Student: What is the target, and where does the binder sit?

Tutor: It is a GINS subunit domain-containing protein from Thermoproteota, possibly just one domain of it. The binder, a nanobody, sits on a mostly helical surface formed by two stretches of the chain. Every structure here is a model, and every binding outcome is a prediction drawn from those models.

Student: These are the sequences, each numbered sequentially rather than by an antibody scheme.

Target: MPSLEAKLEALRIRYETRPVRVMVVKEVGKIVIDGVEIELRKGTEIEVPRWIAKVLEEKGIVEPLESPMSLDDIARVHFIVTEARSLADTPSLPEDFYFRAADYLRRLETELRRRPEPQLLEEKSKAELYFEEIVSRRLWTILQLLRSPGARAEVYEKLSPEEKTLHDDLLARIEEWKRRVAPHPA

Starting nanobody: QVQLVETGGGLVQAGGSLRLSCVASGGTSSIRTMGWFRQAPGKERDFVAGIHVLLGTTYYQDSVKGRFTISRDNAKNTVYLQMNSLKPEDTAVYYCKANLPGPSIFDGNIFVWGRGTLVTVSS

Backbone model:
């Protein structure tokens, strides 16, 4: 059986290998990255795996066509998640939220190491606080679903893939424990 | 623990303005967001405006956007709702709300409500 760690790693690999659109802003020509041949002609729009797009962006060769995550995005998610009044009001997260938020926090940490500005430190601290509270509130949601498995299918469908993976793993472990300690099925 | 007190409600003609205040007291350092809701007779409480205490980001229901402004004074633990261009449909009891994290991941968020303040907009 794949572990929770292996299942989450598979989701991370899918996120990092998903093609993303970028604009080539520096003329380089053909390059090979980890066995993948990429044509880099200035002024063209290409699709490359996200991890390659990250490497090329760091080197100033491409620019993303999609907006990067920001502190305002984390603040918006924090608001809608924590303002939900009941389990029934559970919102969906933006696509790839956990991985995109981790990328954003990593970029802030990297930038802070190069330029330790007070405003950037404050941004990182705020982002970390609200991200951790989002995680805590979503964990609460998962725990409520586990208390009555199957009773709230609509809420389950609001979970992200990462959250469903955790929920399903925890449920399977709880059910296995019950089978091993209970004398028999009825 | 956290207590909220609203003031500033009253009677005003359509097109007029009111400013609501909500003072938070008690263990206010854990408040994450504050906001205003309103309830007309026979209806559920509807979101009006909200603000992140630390981030300052504001949110508005579409029907009040451009007319109402939420702001805060963190030093006084006070949130304001400036209501301009008031309409008769804005008539409701306005409630201040604070949102705090629960003590652990096993607890839901703590919502604290004020007593409400009545706003009546005459035509």
């Amino acid at each position: 059986m794949p572990s929770l760690e292996a299942k989450l790693e598979a989701l991370r690999i899918r996120y990092e290998t998903r093609p993303v659109r970028v604009m080539v802003v520096k003329e380089v020509g053909k390059i090979v990255i980890d066995g993948v041949e990429i044509e880099l002609r200035k002024g063209t729009e290409i699709e490359v795996p996200r991890w390659i797009a990250k490497v090329l962006e760091e080197k100033g060769i491409v620019e993303p066509l999609e907006s990067p995550m920001s502190l305002d995005d984390i603040a918006r998610v924090h608001f809608i998640v924590t303002e939900a009044r009941s389990l029934a009001d559970t919102p969906s997260l933006p696509e790839d939220f956990y991985f995109r938020a981790a990328d954003y926090l990593r970029r802030l940490e990297t930038e802070l190491r190069r330029r330790p500005e007070p405003q950037l430190l404050e941004e990182k601290s705020k982002a970390e606080l609200y991200f951790e509270e989002i995680v805590s509130r979503r964990l609460w949601t998962i725990l409520q679903l586990l208390r009555s498995p199957g009773a709230r299918a609509e809420v389950y469908e609001k979970l992200s893939p990462e959250e469903k993976t955790l929920h399903d793993d925890l449920l399977a472990r709880i059910e296995e424990w019950k089978r091993r300690v209970a004398p028999h099925p009825a | 623990q956290v207590q909220l007190v609203e003031t500033g409600g009253g009677l005003v003609q359509a097109g007029g303005s009111l400013r609501l205040s909500c003072v938070a007291s008690g263990g206010t350092s854990s408040i994450r967001t504050m906001g205003w809701f309103r309830q007309a007779p026979g209806k559920e409480r509807d979101f009006v405006a909200g603000i992140h205490v630390l981030l300052g980001t504001t949110y508005y229901q579409d029907s009040v956007k451009g007319r109402f402004t939420i702001s805060r004074d963190n030093a006084k633990n006070t949130v304001y709702l400036q209501m301009n261009s008031l309409k008769p449909e804005d008539t409701a009891v306005y409630y201040c709300k604070a949102n705090l994290p629960g003590p652990s991941i096993f607890d839901g968020n703590i919502f604290v409500w004020g007593r409400g303040t009545l706003v009546t907009v005459s035509s």

What does the first trial, P101L in the binder's CDR3, do?

Tutor: It is predicted to bind worse, so the starting sequence remains the working design. The proline only grazes the target's E133. With leucine, the complex cannot be modelled reliably, so contacts offer no explanation.

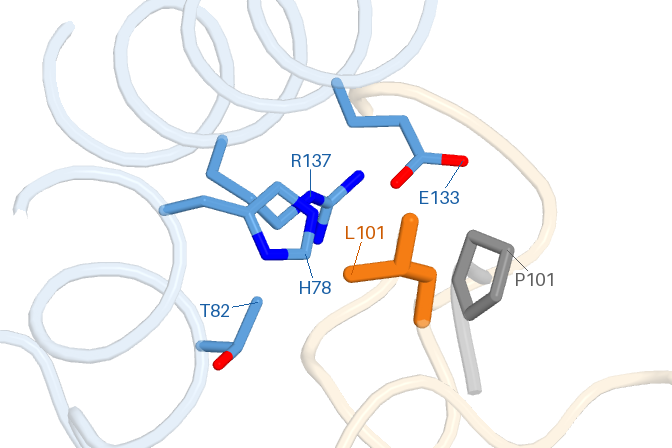
P101L near target H78, T82, E133 and R137, with the old side chain gray, the new one orange and target residues blue. Throughout, dashed lines are the polar contacts of just the one model drawn; the discussion ignores those that don't recur across predictions.

Student: What about H52S, in CDR2?

Tutor: Predicted binding is about the same, and H52 stays. Histidine hydrogen-bonds to the target's H78 and rests against Y130, whereas serine hydrogen-bonds to Y130. One polar contact may compensate for the other.

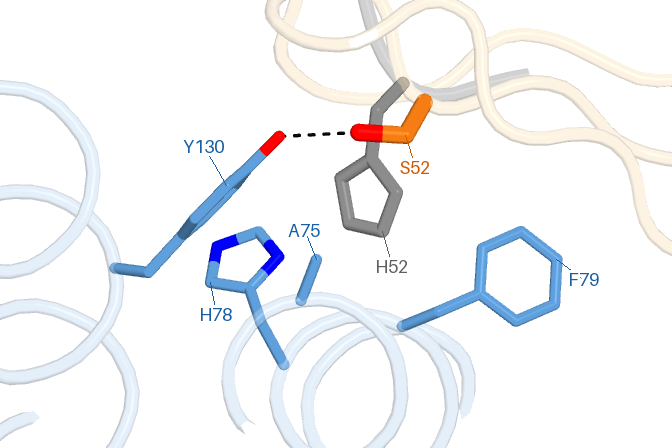
H52S with target A75, H78, F79 and Y130.

Student: And L55V, in the same loop?

Tutor: This is predicted to bind better, and it enters the working design. Leucine touches the target's L71, A75, K126 and Y130; valine keeps all but K126. A shorter, branched side chain may fit this largely hydrophobic patch more comfortably.

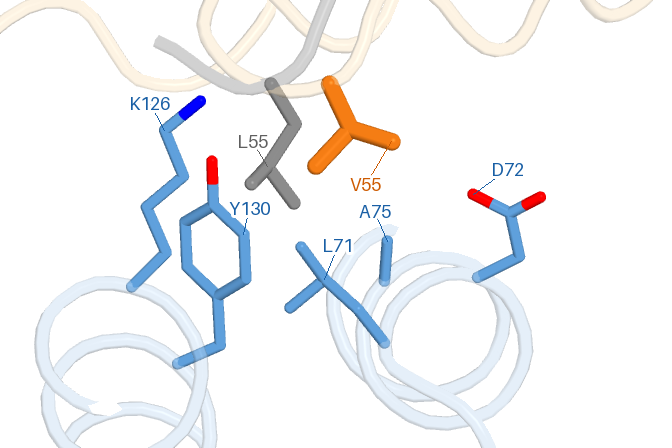
L55V among target L71, D72, A75, K126 and Y130.

Student: How does Y59V fare, also in CDR2?

Tutor: It is predicted to be harmful and is dropped. Tyrosine lies against the target's R76 and F79, while valine reaches only F79. The binder's T57 picks up contacts with D72 and R76, but these apparently cannot replace a broad aromatic ring.

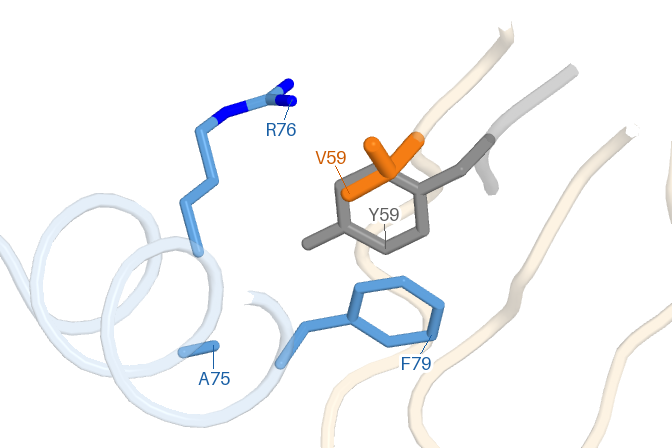
Y59V beside target A75, R76 and F79.

Student: What happens with G102P in CDR3?

Tutor: The substitution is predicted to be helpful and joins L55V. Glycine has no lasting contact, whereas proline presses against the target's R137. The backbones of binder S104 and D107 now hydrogen-bond to that arginine, and binder N109 bonds to the target's V81 backbone, although binder N99 loses some contacts. Proline restricts backbone motion, so it may hold the loop in a shape that suits R137.

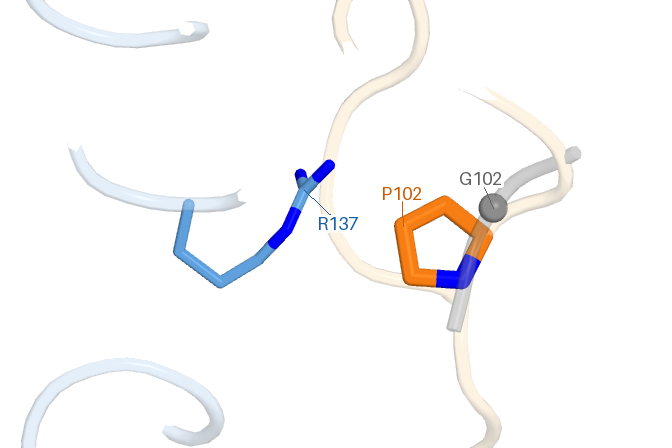
G102P next to target R137.

Student: And I105V, further along that loop?

Tutor: It is predicted to be harmless, but brings no gain, so isoleucine stays. Both side chains nestle against the target's S136, L139 and L143, suggesting that isoleucine's extra carbon matters little.

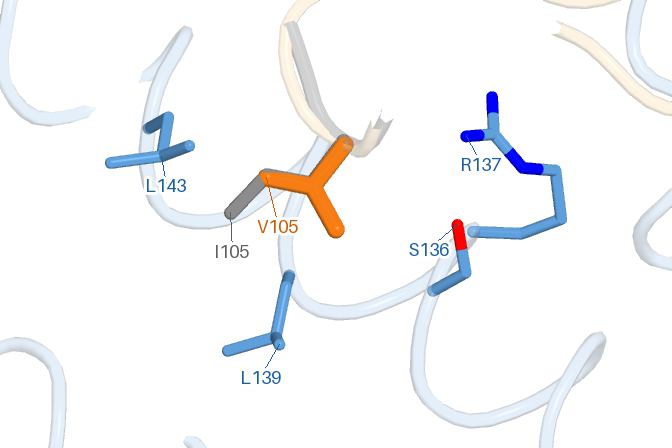
I105V with target S136, R137, L139 and L143.

Student: What about its neighbor, F106L?

Tutor: Predicted binding hardly moves, and F106 remains. Phenylalanine leans on the target's L143, while leucine merely brushes W140 and L143. The ring seems to contribute little that leucine cannot.

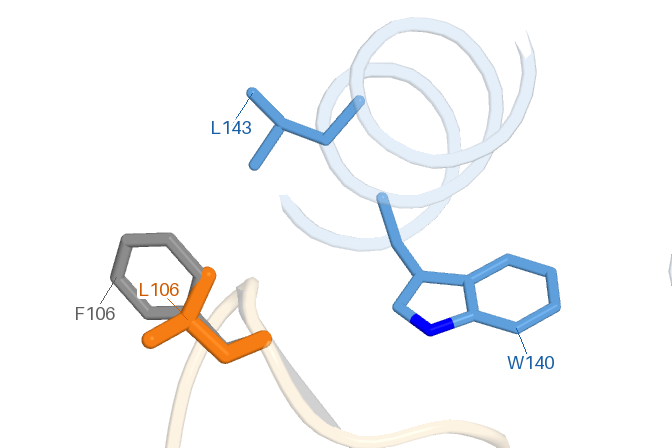
F106L near target W140 and L143.

Student: What does G50Q do in CDR2?

Tutor: It is predicted to bind far worse and is discarded. Glycine just skims the target's F79. Glutamine pushes against F79 and hydrogen-bonds to E83, but contacts shift around it: binder T33 loses F79, and binder R32 loses H78. There is probably too little room for glutamine without disturbing the fit.

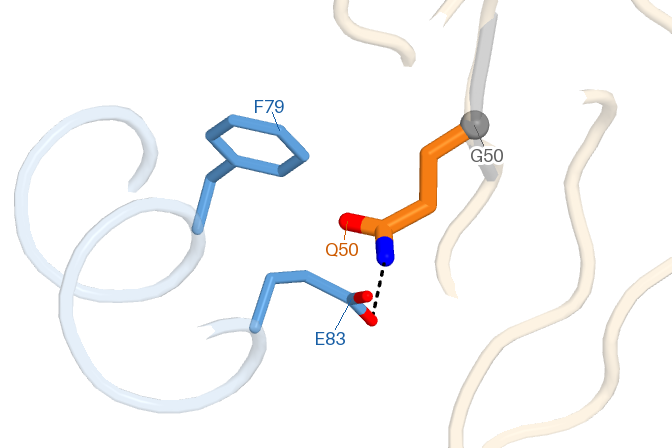
G50Q with target F79 and E83, the old binder overlaid on the new pose.

Student: Back at binder position 59, how does Y59F compare?

Tutor: It is predicted to bind about as well, so tyrosine stays. Phenylalanine preserves the packing against the target's R76 and F79. Together with Y59V, this suggests that the ring matters more than the hydroxyl.

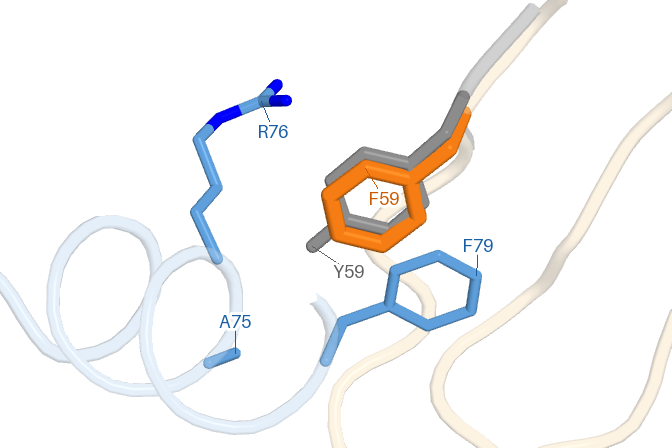
Y59F beside target A75, R76 and F79.

Student: And N99H, in CDR3?

Tutor: That is predicted to be very harmful and is not kept. Asparagine touches the target's T82 and hydrogen-bonds to its backbone; histidine still touches it but loses the bond. Binder P102, S104 and D107 also lose hold of R137, so the bulkier ring may displace the loop.

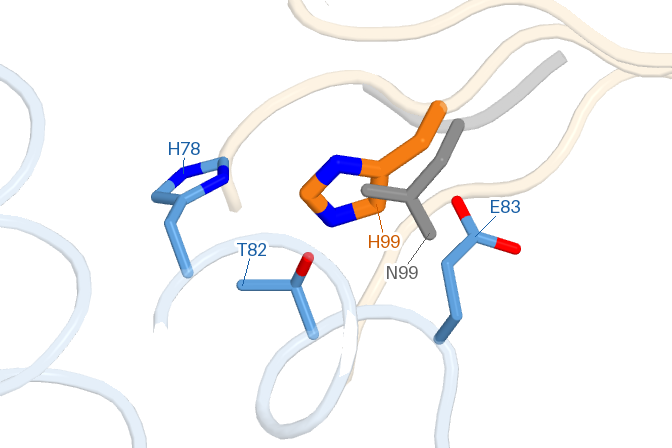
N99H with target H78, T82 and E83.

Student: What about R32L, in CDR1?

Tutor: It is predicted to bind much worse, so arginine stays. Both residues lie against the target's H78 and E133, but only arginine can form the salt bridge with E133. Losing that charge pair is a likely cause, though some CDR3 contacts with the target's R137 and S136 disappear too.

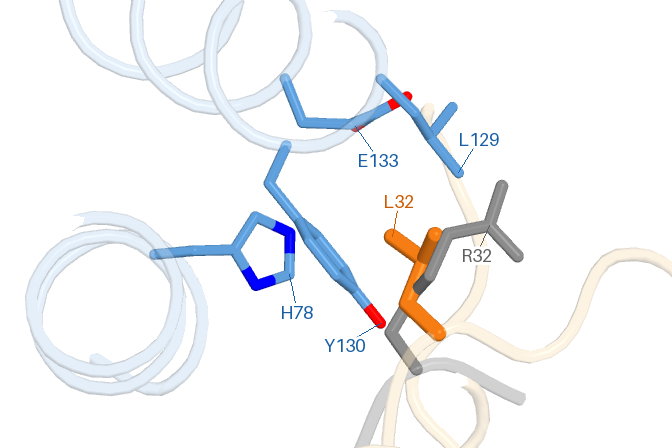
R32L with target H78, L129, Y130 and E133.

Student: How does K97N do, at the base of CDR3?

Tutor: It is predicted to bind worse and is set aside. Lysine forms a salt bridge with the target's E83, while the shorter, neutral asparagine hydrogen-bonds to R85 instead. That appears to be a poor trade, and the loop's contacts with R137 are lost as well.

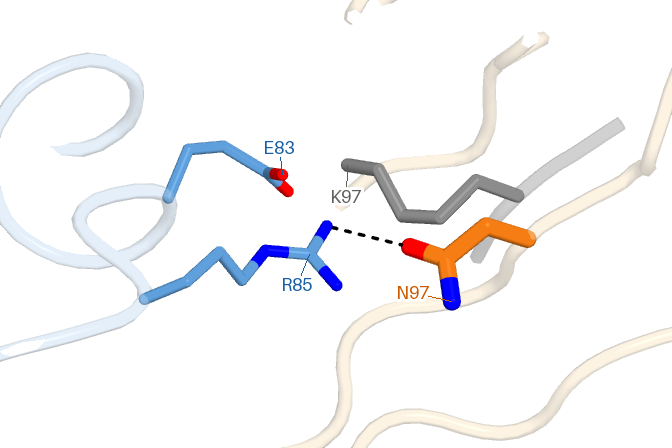
K97N with target E83 and R85.

Student: And F111A, near the other end of CDR3?

Tutor: This substitution is predicted to be harmful, so F111 remains. Its ring covers the target's E83, A84 and R85, where alanine makes no lasting contact. Binder N99 also loses its bond to the T82 backbone, and P102 and S104 lose R137, so the ring may help brace the loop.

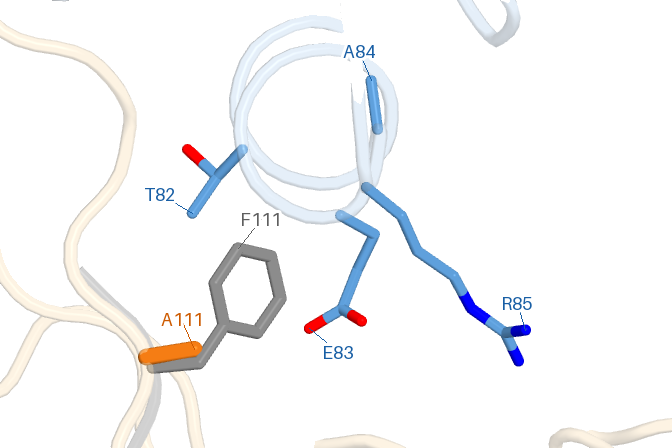
F111A with target T82, E83, A84 and R85.

Student: What does L54F do in CDR2?

Tutor: Predicted binding is essentially unchanged, and leucine stays. Either residue rests on the target's Y130 and hydrogen-bonds to K126 through its own backbone, a bond that needs no particular side chain.

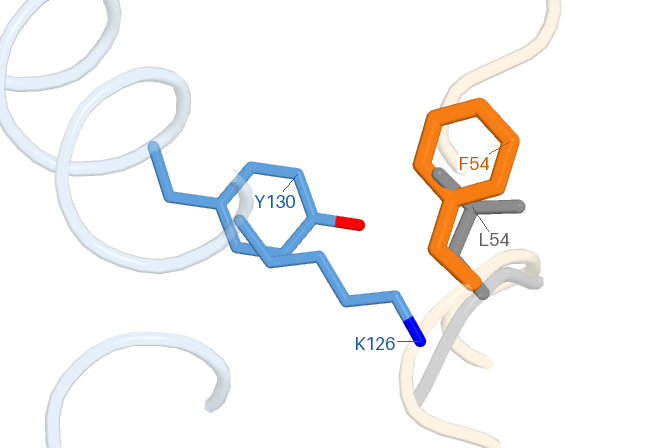
L54F with target K126 and Y130.

Student: What about H52S again, now with L55V and G102P present?

Tutor: This time it is predicted to bind better, and it is kept. Histidine contacts the target's A75, H78 and Y130, with a hydrogen bond to H78; serine only lightly touches A75, F79 and Y130. Meanwhile, binder T57 gains packing against R76, and binder Y59 bonds to the A75 backbone. The smaller residue may let CDR2 settle differently in this background. Since the earlier trial shows no gain, the benefit seems to depend on L55V, G102P or both.

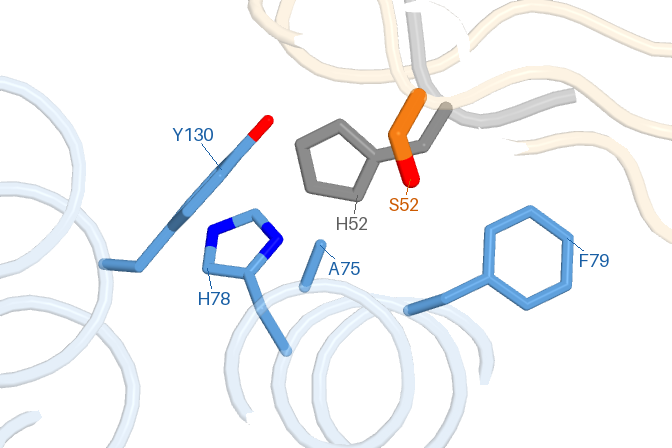
H52S with target A75, H78, F79 and Y130.

Student: And T28I, in CDR1?

Tutor: It is predicted to make no real difference and is not adopted. Neither threonine nor isoleucine keeps any contact with the target, which probably explains why.

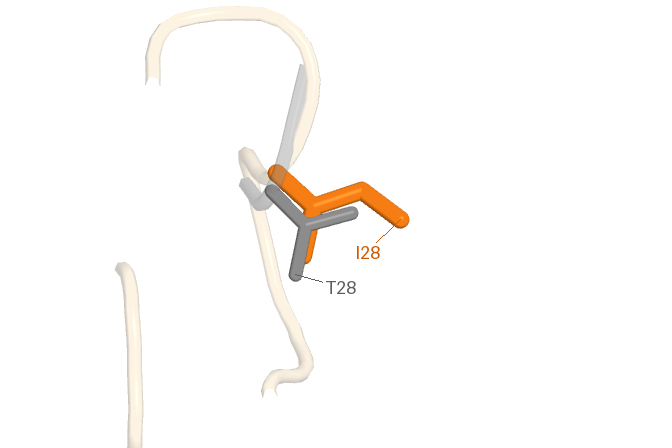
T28I, with no target residue close enough to be drawn.

Student: Which design comes out best overall?

Tutor: H52S/L55V/G102P, which is predicted to bind far better than the start, with a confidently modelled interface.

Final nanobody: QVQLVETGGGLVQAGGSLRLSCVASGGTSSIRTMGWFRQAPGKERDFVAGISVLVGTTYYQDSVKGRFTISRDNAKNTVYLQMNSLKPEDTAVYYCKANLPPPSIFDGNIFVWGRGTLVTVSS

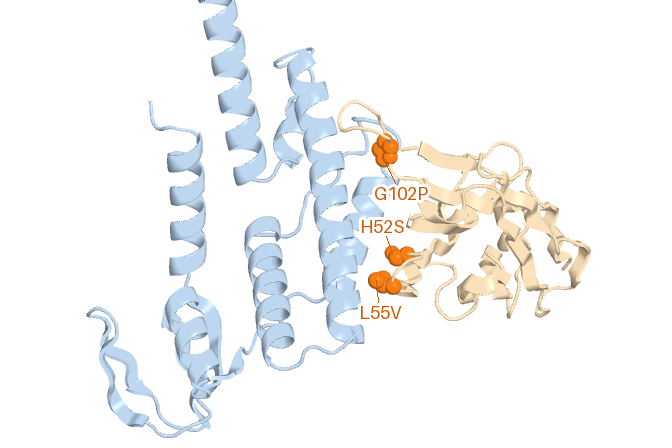
The final complex, with the target pale blue, the binder pale orange and side chains that differ from the start as orange spheres.

Student: So what does this target want from a binder?

Tutor: The predictions favor positive charges facing its glutamates: binder R32 at E133 and binder K97 at E83. They favor aromatic rings at binder position 59, over the target's R76 and F79, and at 111, over E83 and R85. In CDR3 they prefer N99, bonded to the target's T82 backbone, and P102, with the nearby backbone engaging the target's R137.

In CDR2 they favor compact residues: glycine at 50, valine at 55 against the target's L71 and Y130, and serine at 52 once V55 and P102 are present. Binder positions 54, 105 and 106 tolerate the hydrophobic swaps tried.

They argue against removing those charges, trimming the rings at 59 or 111, adding bulk at 50 or 99, and, for less clear reasons, replacing P101 with leucine.